# Substitutions in a nanobody against a polysaccharide biosynthesis domain-containing protein

Target, a polysaccharide biosynthesis domain-containing protein: MSISDELGASELIAGGSVLSRPAEEFENDQTVEAMWAMKAFEHAEVYFNILCSVDPKILRLTPHDDSIYKTFREQFPELKIENIDEDEMKSKEGKDKWRPFCEQFKDVVEDYSFGTLLRIDSTGDYSEKNSTLVPRIQFYAIELARNREGYNDVVRSKYKPSKASS

Starting nanobody binder, numbered sequentially like the target: DVQLVESGGGLVQAGGSLGLSCAASGTISSLYIMGWYRQAPGKQREMVATSITSSIIVYADSAKGRFTISRDNAKNTVYLQMNSLKPEDTAVYYCNYRSMGYGQPRGNYWGQGTQVTVSS

In silico complex, binder last:
């Protein structure tokens, strides 16, 4: 099940949907930038709840998952993804390395550039120190790899939803 | 339940500065957004600045370069420093707190609002 299908198109791709709207609608939408921040937070909430509920190895995030994962590991065969080195990823060298990957999907993945929250440590939840903002395509690459390579397996047992205890 | 206590509003001359603060108390989530919105009479409420984390911050175009949001997680408090104020910044400013619902109560809370008036 694709996370985009579960969240609805308008909530997940508000930035992309807004950019494709007629010009007169843009003049009336003074909160476009504010909405992306809330959409990123809501996306993270839904995605994490899904990770708590299903086997990540069967999770599909886009119609292009296989291509994204294959290309990612071809270009980043040894990149450690269990715990992300945020400083390296956000450095000039890191950005220069990631840019060609992301640009490959510009016309393939509709929401490739949406601001998206990524967990730094795959064994943790979204928290103040465990969240960073990345382009959606970079989130897809890393999370698809985490899902397929077993790094997200622990989330379901560690954070399994339950009735409120108090 | 989360309670929000806003302070710092008032009257200021154009070109002047004001600092707003908003402290959250009660059942506070491990991850939450705090931010500032404003609403002038007859206008829609609009985002001014949002802190997703202390380091992930979003500003409205009208606020960039003039306003600075900051966050003290130890006090669960968000601040808005407003510089180079203009008459069009006159509005009621609202603090917003939003939390994730996984393993914690989902919440979306608003403060009572504080009036900011910028005279020419």
């Amino acid at each position: 099940m694709s996370i985009s299908d579960e969240l609805g198109a308008s909530e997940l791709i508000a930035g992309g949907s807004v950019l494709s709207r007629p010009a007169e609608e843009f003049e009336n939408d003074q909160t476009v930038e504010a909405m992306w921040a809330m959409k990123a937070f809501e996306h993270a909430e839904v995605y994490f709840n899904i990770l708590c509920s299903v086997d990540p190895k069967i999770l599909r995030l886009t119609p292009h998952d296989d291509s994204i994962y294959k290309t990612f590991r071809e270009q980043f065969p040894e990149l450690k993804i269990e715990n992300i080195d945020e400083d390296e990823m956000k450095s000039k060298e890191g950005k220069d390395k990631w840019r060609p990957f992301c640009e490959q999907f510009k016309d393939v993945v509709e929401d490739y550039s949406f601001g998206t929250l990524l967990r730094i440590d795959s064994t943790g939840d979204y928290s103040e120190k465990n969240s960073t903002l990345v382009p959606r395509i970079q989130f897809y690459a890393i999370e698809l790899a985490r899902n397929r390579e077993g790094y997200n397996d622990v989330v379901r047992s560690k954070y399994k939803p339950s009735k409120a205890s108090s | 339940d989360v309670q929000l206590v806003e302070s710092g509003g008032g009257l200021v001359q154009a070109g002047g500065s004001l600092g707003l603060s908003c402290a959250a108390s009660g059942t506070i989530s491990s991850l939450y957004i705090m931010g500032w919105y404003r609403q002038a009479p007859g206008k829609q409420r609009e985002m001014v600045a949002t802190s997703i984390t202390s380091s992930i911050i979003v500003y409205a175009d009208s606020a960039k370069g003039r306003f600075t949001i900051s966050r003290d997680n130890a006090k669960n408090t968000v601040y808005l420093q407003m510089n180079s104020l203009k008459p069009e910044d006159t509005a009621v400013y609202y603090c917003n707190y939003r939390s994730m619902g996984y393993g914690q109560p989902r919440g979306n809370y608003w403060g009572q609002g504080t009036q900011v008036t910028v005279s020419s």

All structures and binding outcomes here were predicted computationally, and none has been measured.

## Candidate 1: Q104T

The takeaway for Q104T was that predicted binding held steady. Neither glutamine nor threonine at this CDR3 position made a lasting target contact, although the pose shifted. The starting design remained the running best.

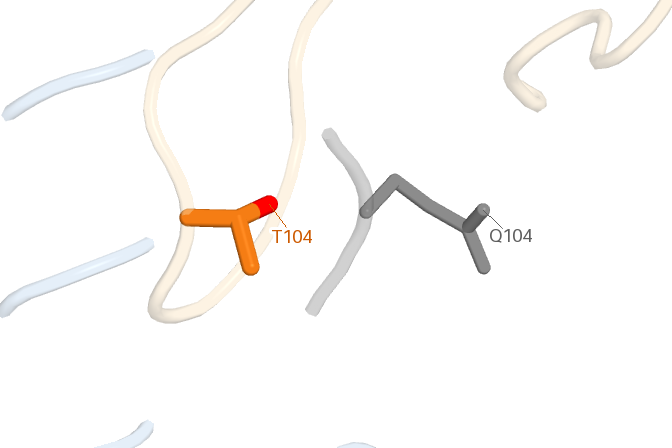
Q104T, with no target residue near enough to draw; close-ups show old side chains in gray, new ones in orange and target residues in blue. Each close-up shows one of several predicted models, with close polar atoms joined by dashes; the text goes by what most predictions agree on, which may be fewer bonds.

## Candidate 2: M100Y

M100Y was evaluated for its effect on predicted binding, and the call was favorable. In CDR3, methionine had packed against target F41, A44, E45 and Y126. Tyrosine kept F41 and added E42 in a shifted pose. Binder I52 gained target A34 and F41, binder I56 gained target E33, and binder L31 lost target S127.

An aromatic ring plausibly suited the target's helical surface around F41, though the repositioning may also have helped. This became the running best.

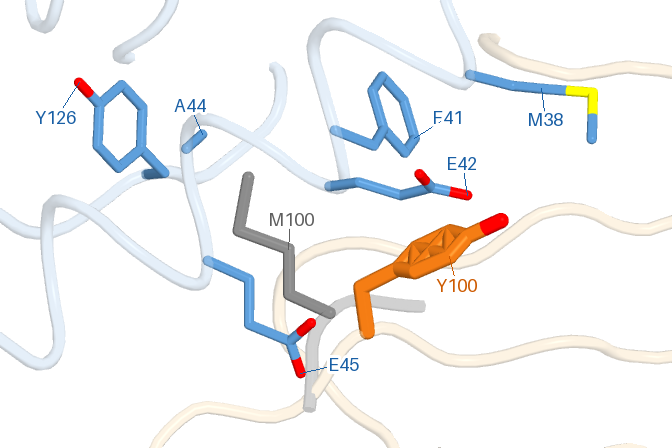
M100Y among target M38, F41, E42, A44, E45 and Y126.

## Candidate 3: I57T

In a word, the prediction for I57T was neutral. Both side chains at this CDR2 position only grazed target Q30, so changing the polarity probably mattered little. The substitution was not kept.

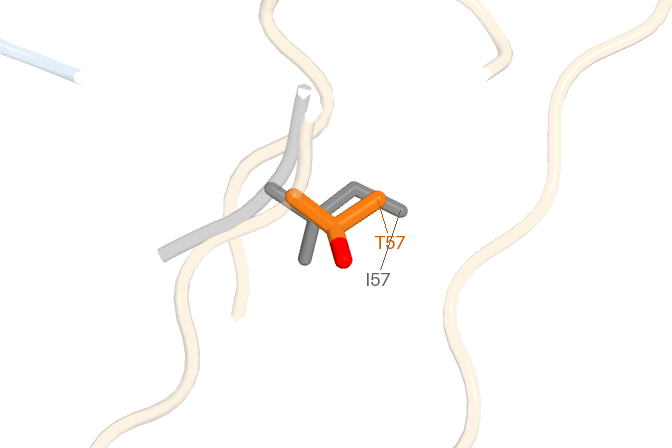
I57T, with no target residue close enough to draw.

## Candidate 4: L31W

For L31W, the takeaway was that predicted binding deteriorated sharply. The CDR1 leucine had rested against target F41 and Y126, whereas the tryptophan candidate could not be placed with confidence. Tryptophan is also hydrophobic, but its large, rigid rings may have been too bulky here. Leucine stayed.

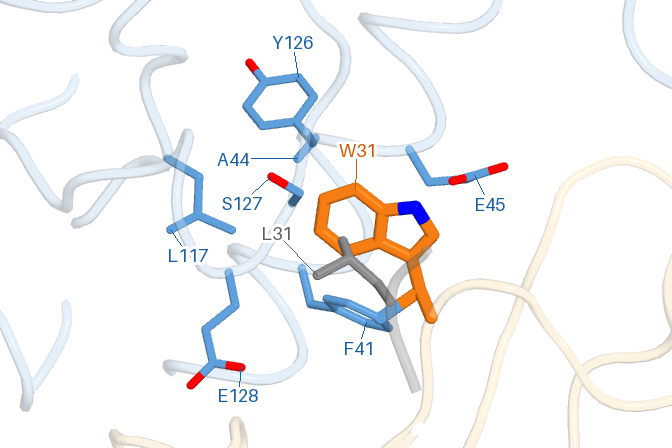
L31W near target F41, L117, Y126, S127 and E128.

## Candidate 5: I56L, Y59M, Y102Q and R106Y

I56L, Y59M, Y102Q and R106Y were evaluated together, and the predicted effect was strongly unfavorable. In CDR2, I56 had packed against target I3, E33 and A37, and Y59 had made a backbone hydrogen bond to target Q30. In CDR3, Y102 had lain against target F48, and R106 had formed a salt bridge with target E45.

The candidate had no reliable pose and was discarded. Losing an aromatic ring at 102 or a charge at 106 could have hurt, but no single substitution could be blamed.

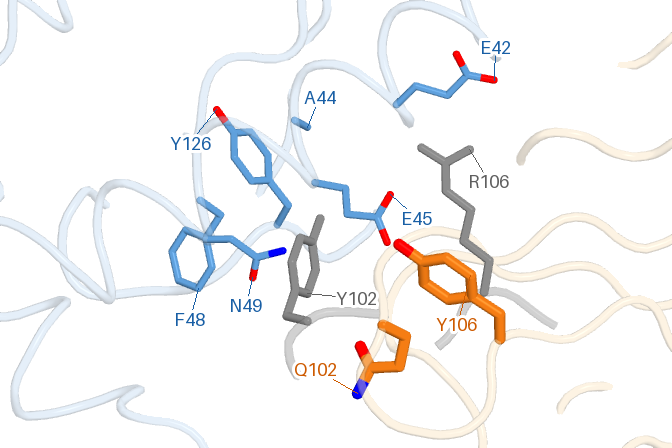
Y102Q and R106Y near target E42, E45, F48, N49 and Y126.

## Candidate 6: L31M, T53S, S54D and I57L

Summed up briefly, L31M, T53S, S54D and I57L were predicted to be much worse. Binder L31 had contacted target F41 and Y126. In CDR2, T53 had packed against target F41 and E128, S54 had hydrogen-bonded to E128, and I57 had brushed target Q30.

No dependable pose emerged, and the set was dropped. Aspartate at 54 may have repelled the target's E128, although that substitution was not tested alone.

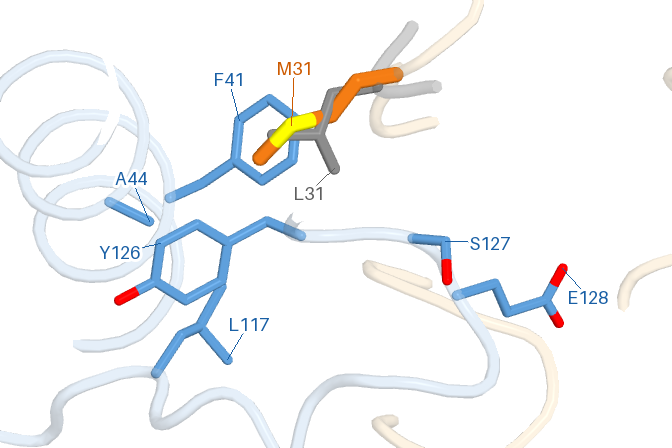
L31M near target F41, Y126, S127 and E128.

## Candidate 7: L31E

The takeaway for L31E was a steep decline in predicted binding. Leucine's packing against target F41 and Y126 gave way to an uncertain pose. Burying a carboxylate against aromatic rings is costly, so this result and L31W together suggested a need for a nonpolar side chain of moderate size. Leucine was again retained.

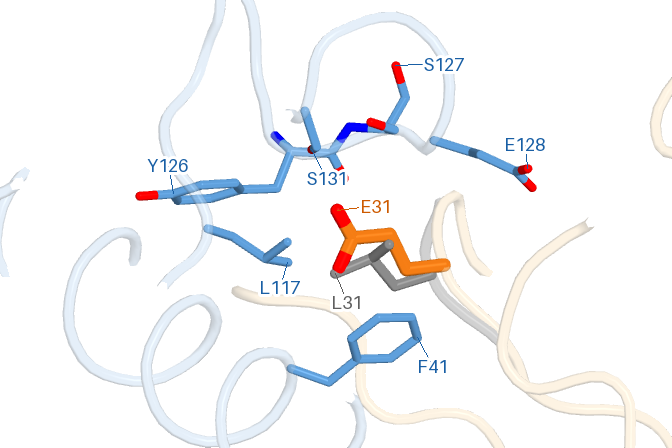
L31E near target F41, L117, Y126 and E128.

## Candidate 8: Y100R

When Y100R was evaluated, the computed verdict was highly unfavorable. Tyrosine had packed against target F41 and E42, but the arginine candidate lacked a credible pose despite the nearby target glutamates. The site seemed to value the largely nonpolar surface of tyrosine or methionine over a complementary charge. Y100 stayed.

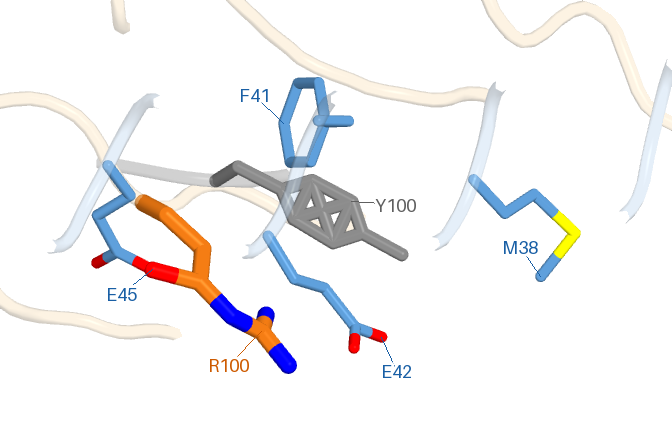
Y100R beside target M38, F41, E42 and E45.

## Candidate 9: I52D

Put simply, I52D was predicted to be far worse. This CDR2 isoleucine had covered target A34, M38 and F41, and its replacement left the pose unresolved. Those nonpolar side chains would probably offer aspartate little compensation for shedding its surrounding water. Isoleucine was kept.

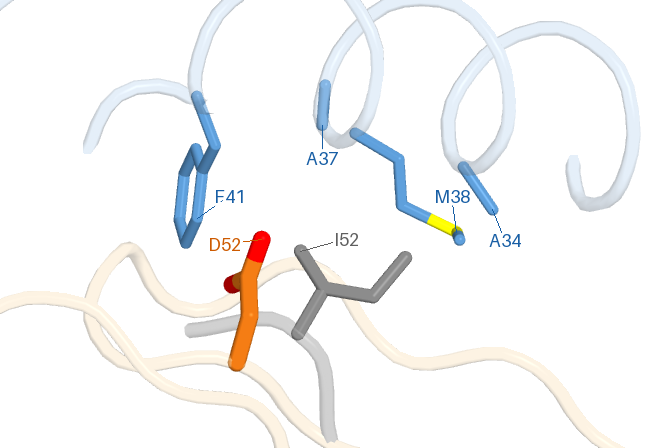
I52D facing target A34, A37, M38 and F41.

## Candidate 10: Y32L, T53R, S55T and Y102G

The takeaway for Y32L, T53R, S55T and Y102G was that predicted binding fell heavily. Binder Y32 in CDR1 had only skimmed target F41, as had binder S55 in CDR2 with target S2 and E128. Binder T53 had packed against target F41 and E128, and binder Y102 against target F48.

The candidate could not be positioned reliably and was set aside. Crowding at 53 or removal of the ring at 102 were possible causes, but they could not be separated.

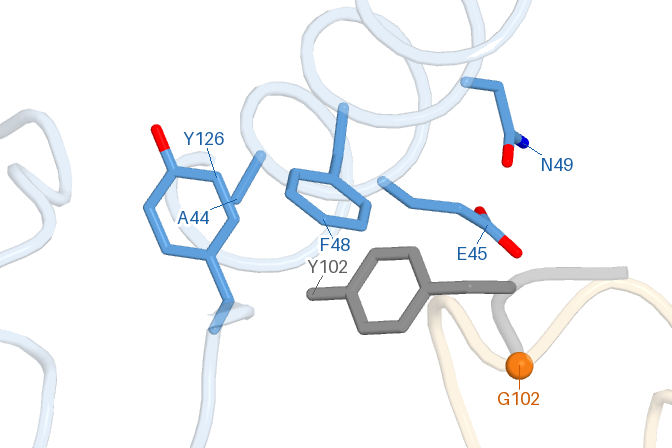
Y102G near target A44, E45, F48, N49 and Y126.

## Candidate 11: G101R

G101R was assessed for predicted binding, and the call was very unfavorable. The CDR3 glycine had hydrogen-bonded to target E45 through its backbone, while arginine yielded no trustworthy pose. The loop may have needed glycine's small size or conformational freedom to approach the helix. Glycine remained.

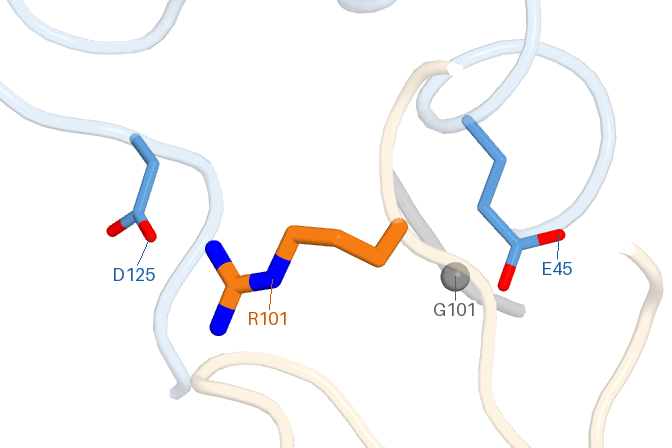
G101R near target E45 and D125.

## Candidate 12: R98S

The one-word prediction for R98S was neutral. The CDR3 arginine had made marginal contact with target M38, and serine had no consistent partner. As the pose shifted, binder Y100 gained packing with target E45, and binder G101 gained a backbone hydrogen bond to target N49. Meanwhile, binder I33 lost target F41, and binder V58 lost target A34. These changes may have offset each other, and the running best was unchanged.

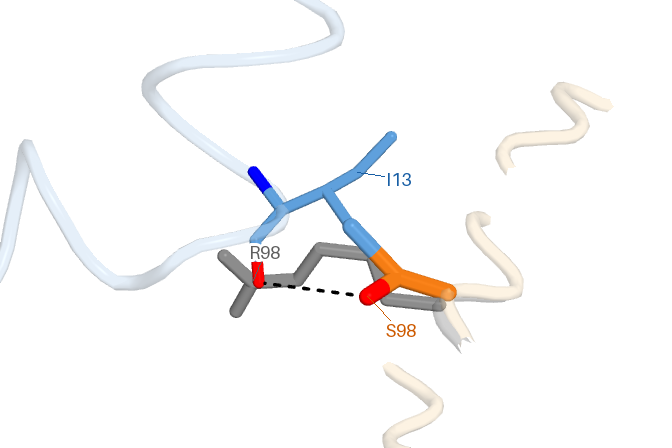
R98S, shown with target I13.

## Candidate 13: S99G

The takeaway for S99G was that predicted binding improved. Neither residue at this CDR3 position held a steady contact with the target, although binder L31 regained target S127. The contacts did not clearly explain the gain; glycine may have let the loop settle more comfortably. This candidate, carrying M100Y and S99G, became the running best.

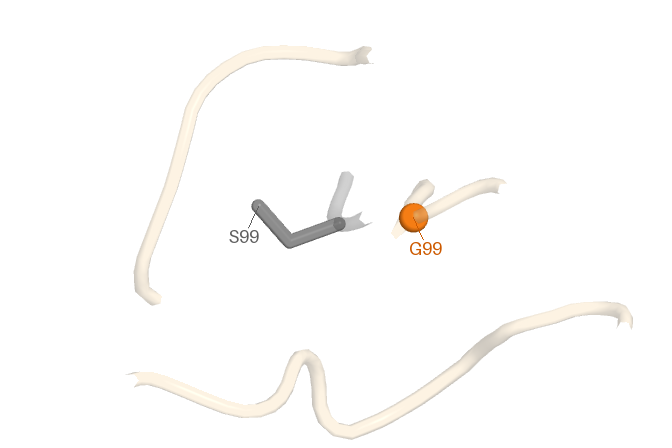
S99G, with no target residue near enough to show.

## Candidate 14: Q104T

Q104T was evaluated on this new background, and the predicted effect was neutral. Glutamine had lightly touched target E45, and threonine made no persistent contact. Such a peripheral interaction apparently contributed little, and the substitution was not adopted.

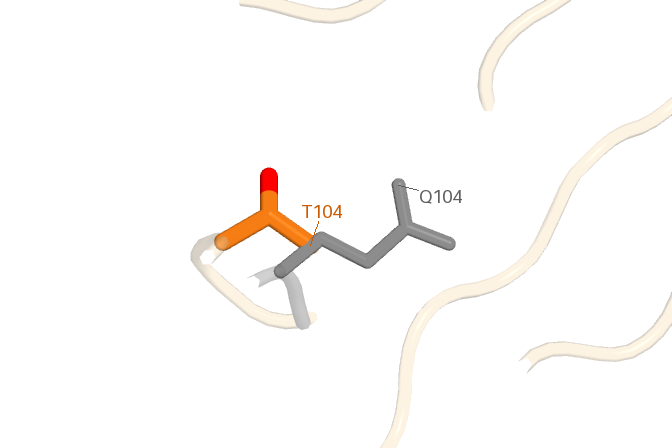
Q104T, with no target residue within drawing range.

## Candidate 15: S30N, S55R, I57T and R106K

In a word, the prediction for S30N, S55R, I57T and R106K was better. In CDR1, N30 preserved serine's hydrogen bond to target D125 but lost the one to the backbone of target Y126. In CDR2, R55 replaced a faint contact with target E128 by a salt bridge to target E6. Binder T57 formed a backbone-to-backbone hydrogen bond with target M1, where isoleucine had lacked a steady contact. In CDR3, K106 packed against target E45 and formed a salt bridge with it, whereas arginine had by then only grazed it.

Pairing positive side chains with target glutamates plausibly helped, but the credit belonged to the set; I57T alone had been neutral on an earlier background. All four were carried into the running best.

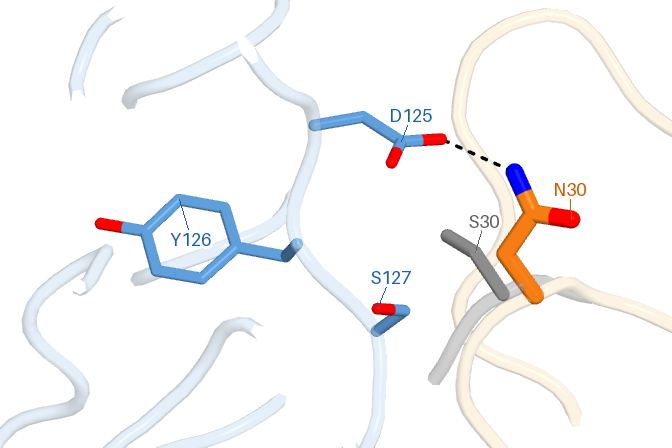
S30N beside target D125, Y126 and S127.

## Candidate 16: N30Y, L31M, R55F and G103N

The takeaway for N30Y, L31M, R55F and G103N was a large loss of predicted binding. Binder N30 had hydrogen-bonded to target D125, binder L31 had packed against target F41 and S127, and binder R55 had paired with target E6. G103 in CDR3 had no regular partner.

No convincing pose remained, and the set was rejected. Phenylalanine could not sustain the salt bridge, but its share of the loss was unknown. L31M had now appeared in two much poorer candidates without being tested alone.

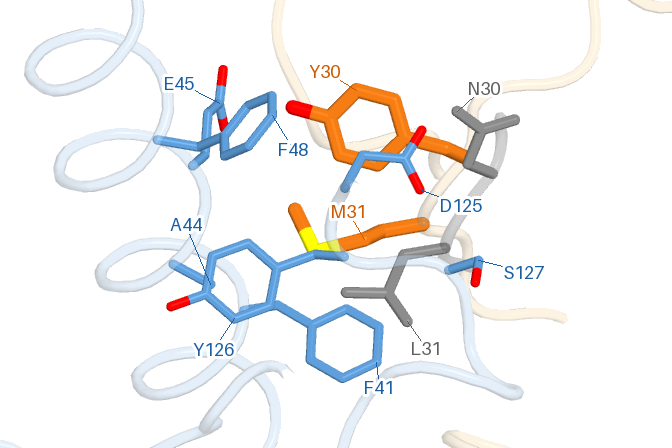
N30Y and L31M near target F41, D125, Y126 and S127.

## The resulting design and what the target favors

Candidate 15 was the best overall, carrying S30N, S55R, I57T, S99G, M100Y and R106K. It was predicted to bind far better than the starting design, with moderate confidence in the modelled interface.

Its sequence: DVQLVESGGGLVQAGGSLGLSCAASGTISNLYIMGWYRQAPGKQREMVATSITSRITVYADSAKGRFTISRDNAKNTVYLQMNSLKPEDTAVYYCNYRGYGYGQPKGNYWGQGTQVTVSS

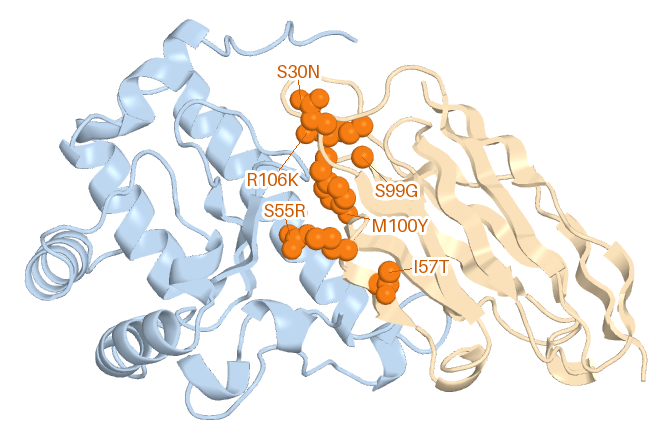
The final complex, with the target in pale blue, the binder in pale orange and side chains differing from the start as orange spheres.

The predictions favored a hydrophobic center around target F41, contacted by binder L31, I33, I52 and Y100. Single substitutions supported a medium-sized nonpolar side chain at 31, a nonpolar one at 52 and tyrosine at 100. Glycine was preferred at 99 and 101. Binder Y102 added aromatic packing against target F48, although its contribution was never isolated.

Around this center, the best model matched the target's acidic residues with positive or hydrogen-bonding partners. Binder R55 paired with target E6, binder K106 with target E45, and binder N30 with target D125. Target E128 was engaged by binder S54 and framework residues R71 and N73. These pairings rested on modelled contacts and combined substitutions, so their individual value was less certain.

Binder positions 57, 98 and 104 tolerated the single substitutions tried. The predictions argued against acidic side chains at 31 or 52, tryptophan at 31, and arginine at 100 or 101, even with target glutamates close by.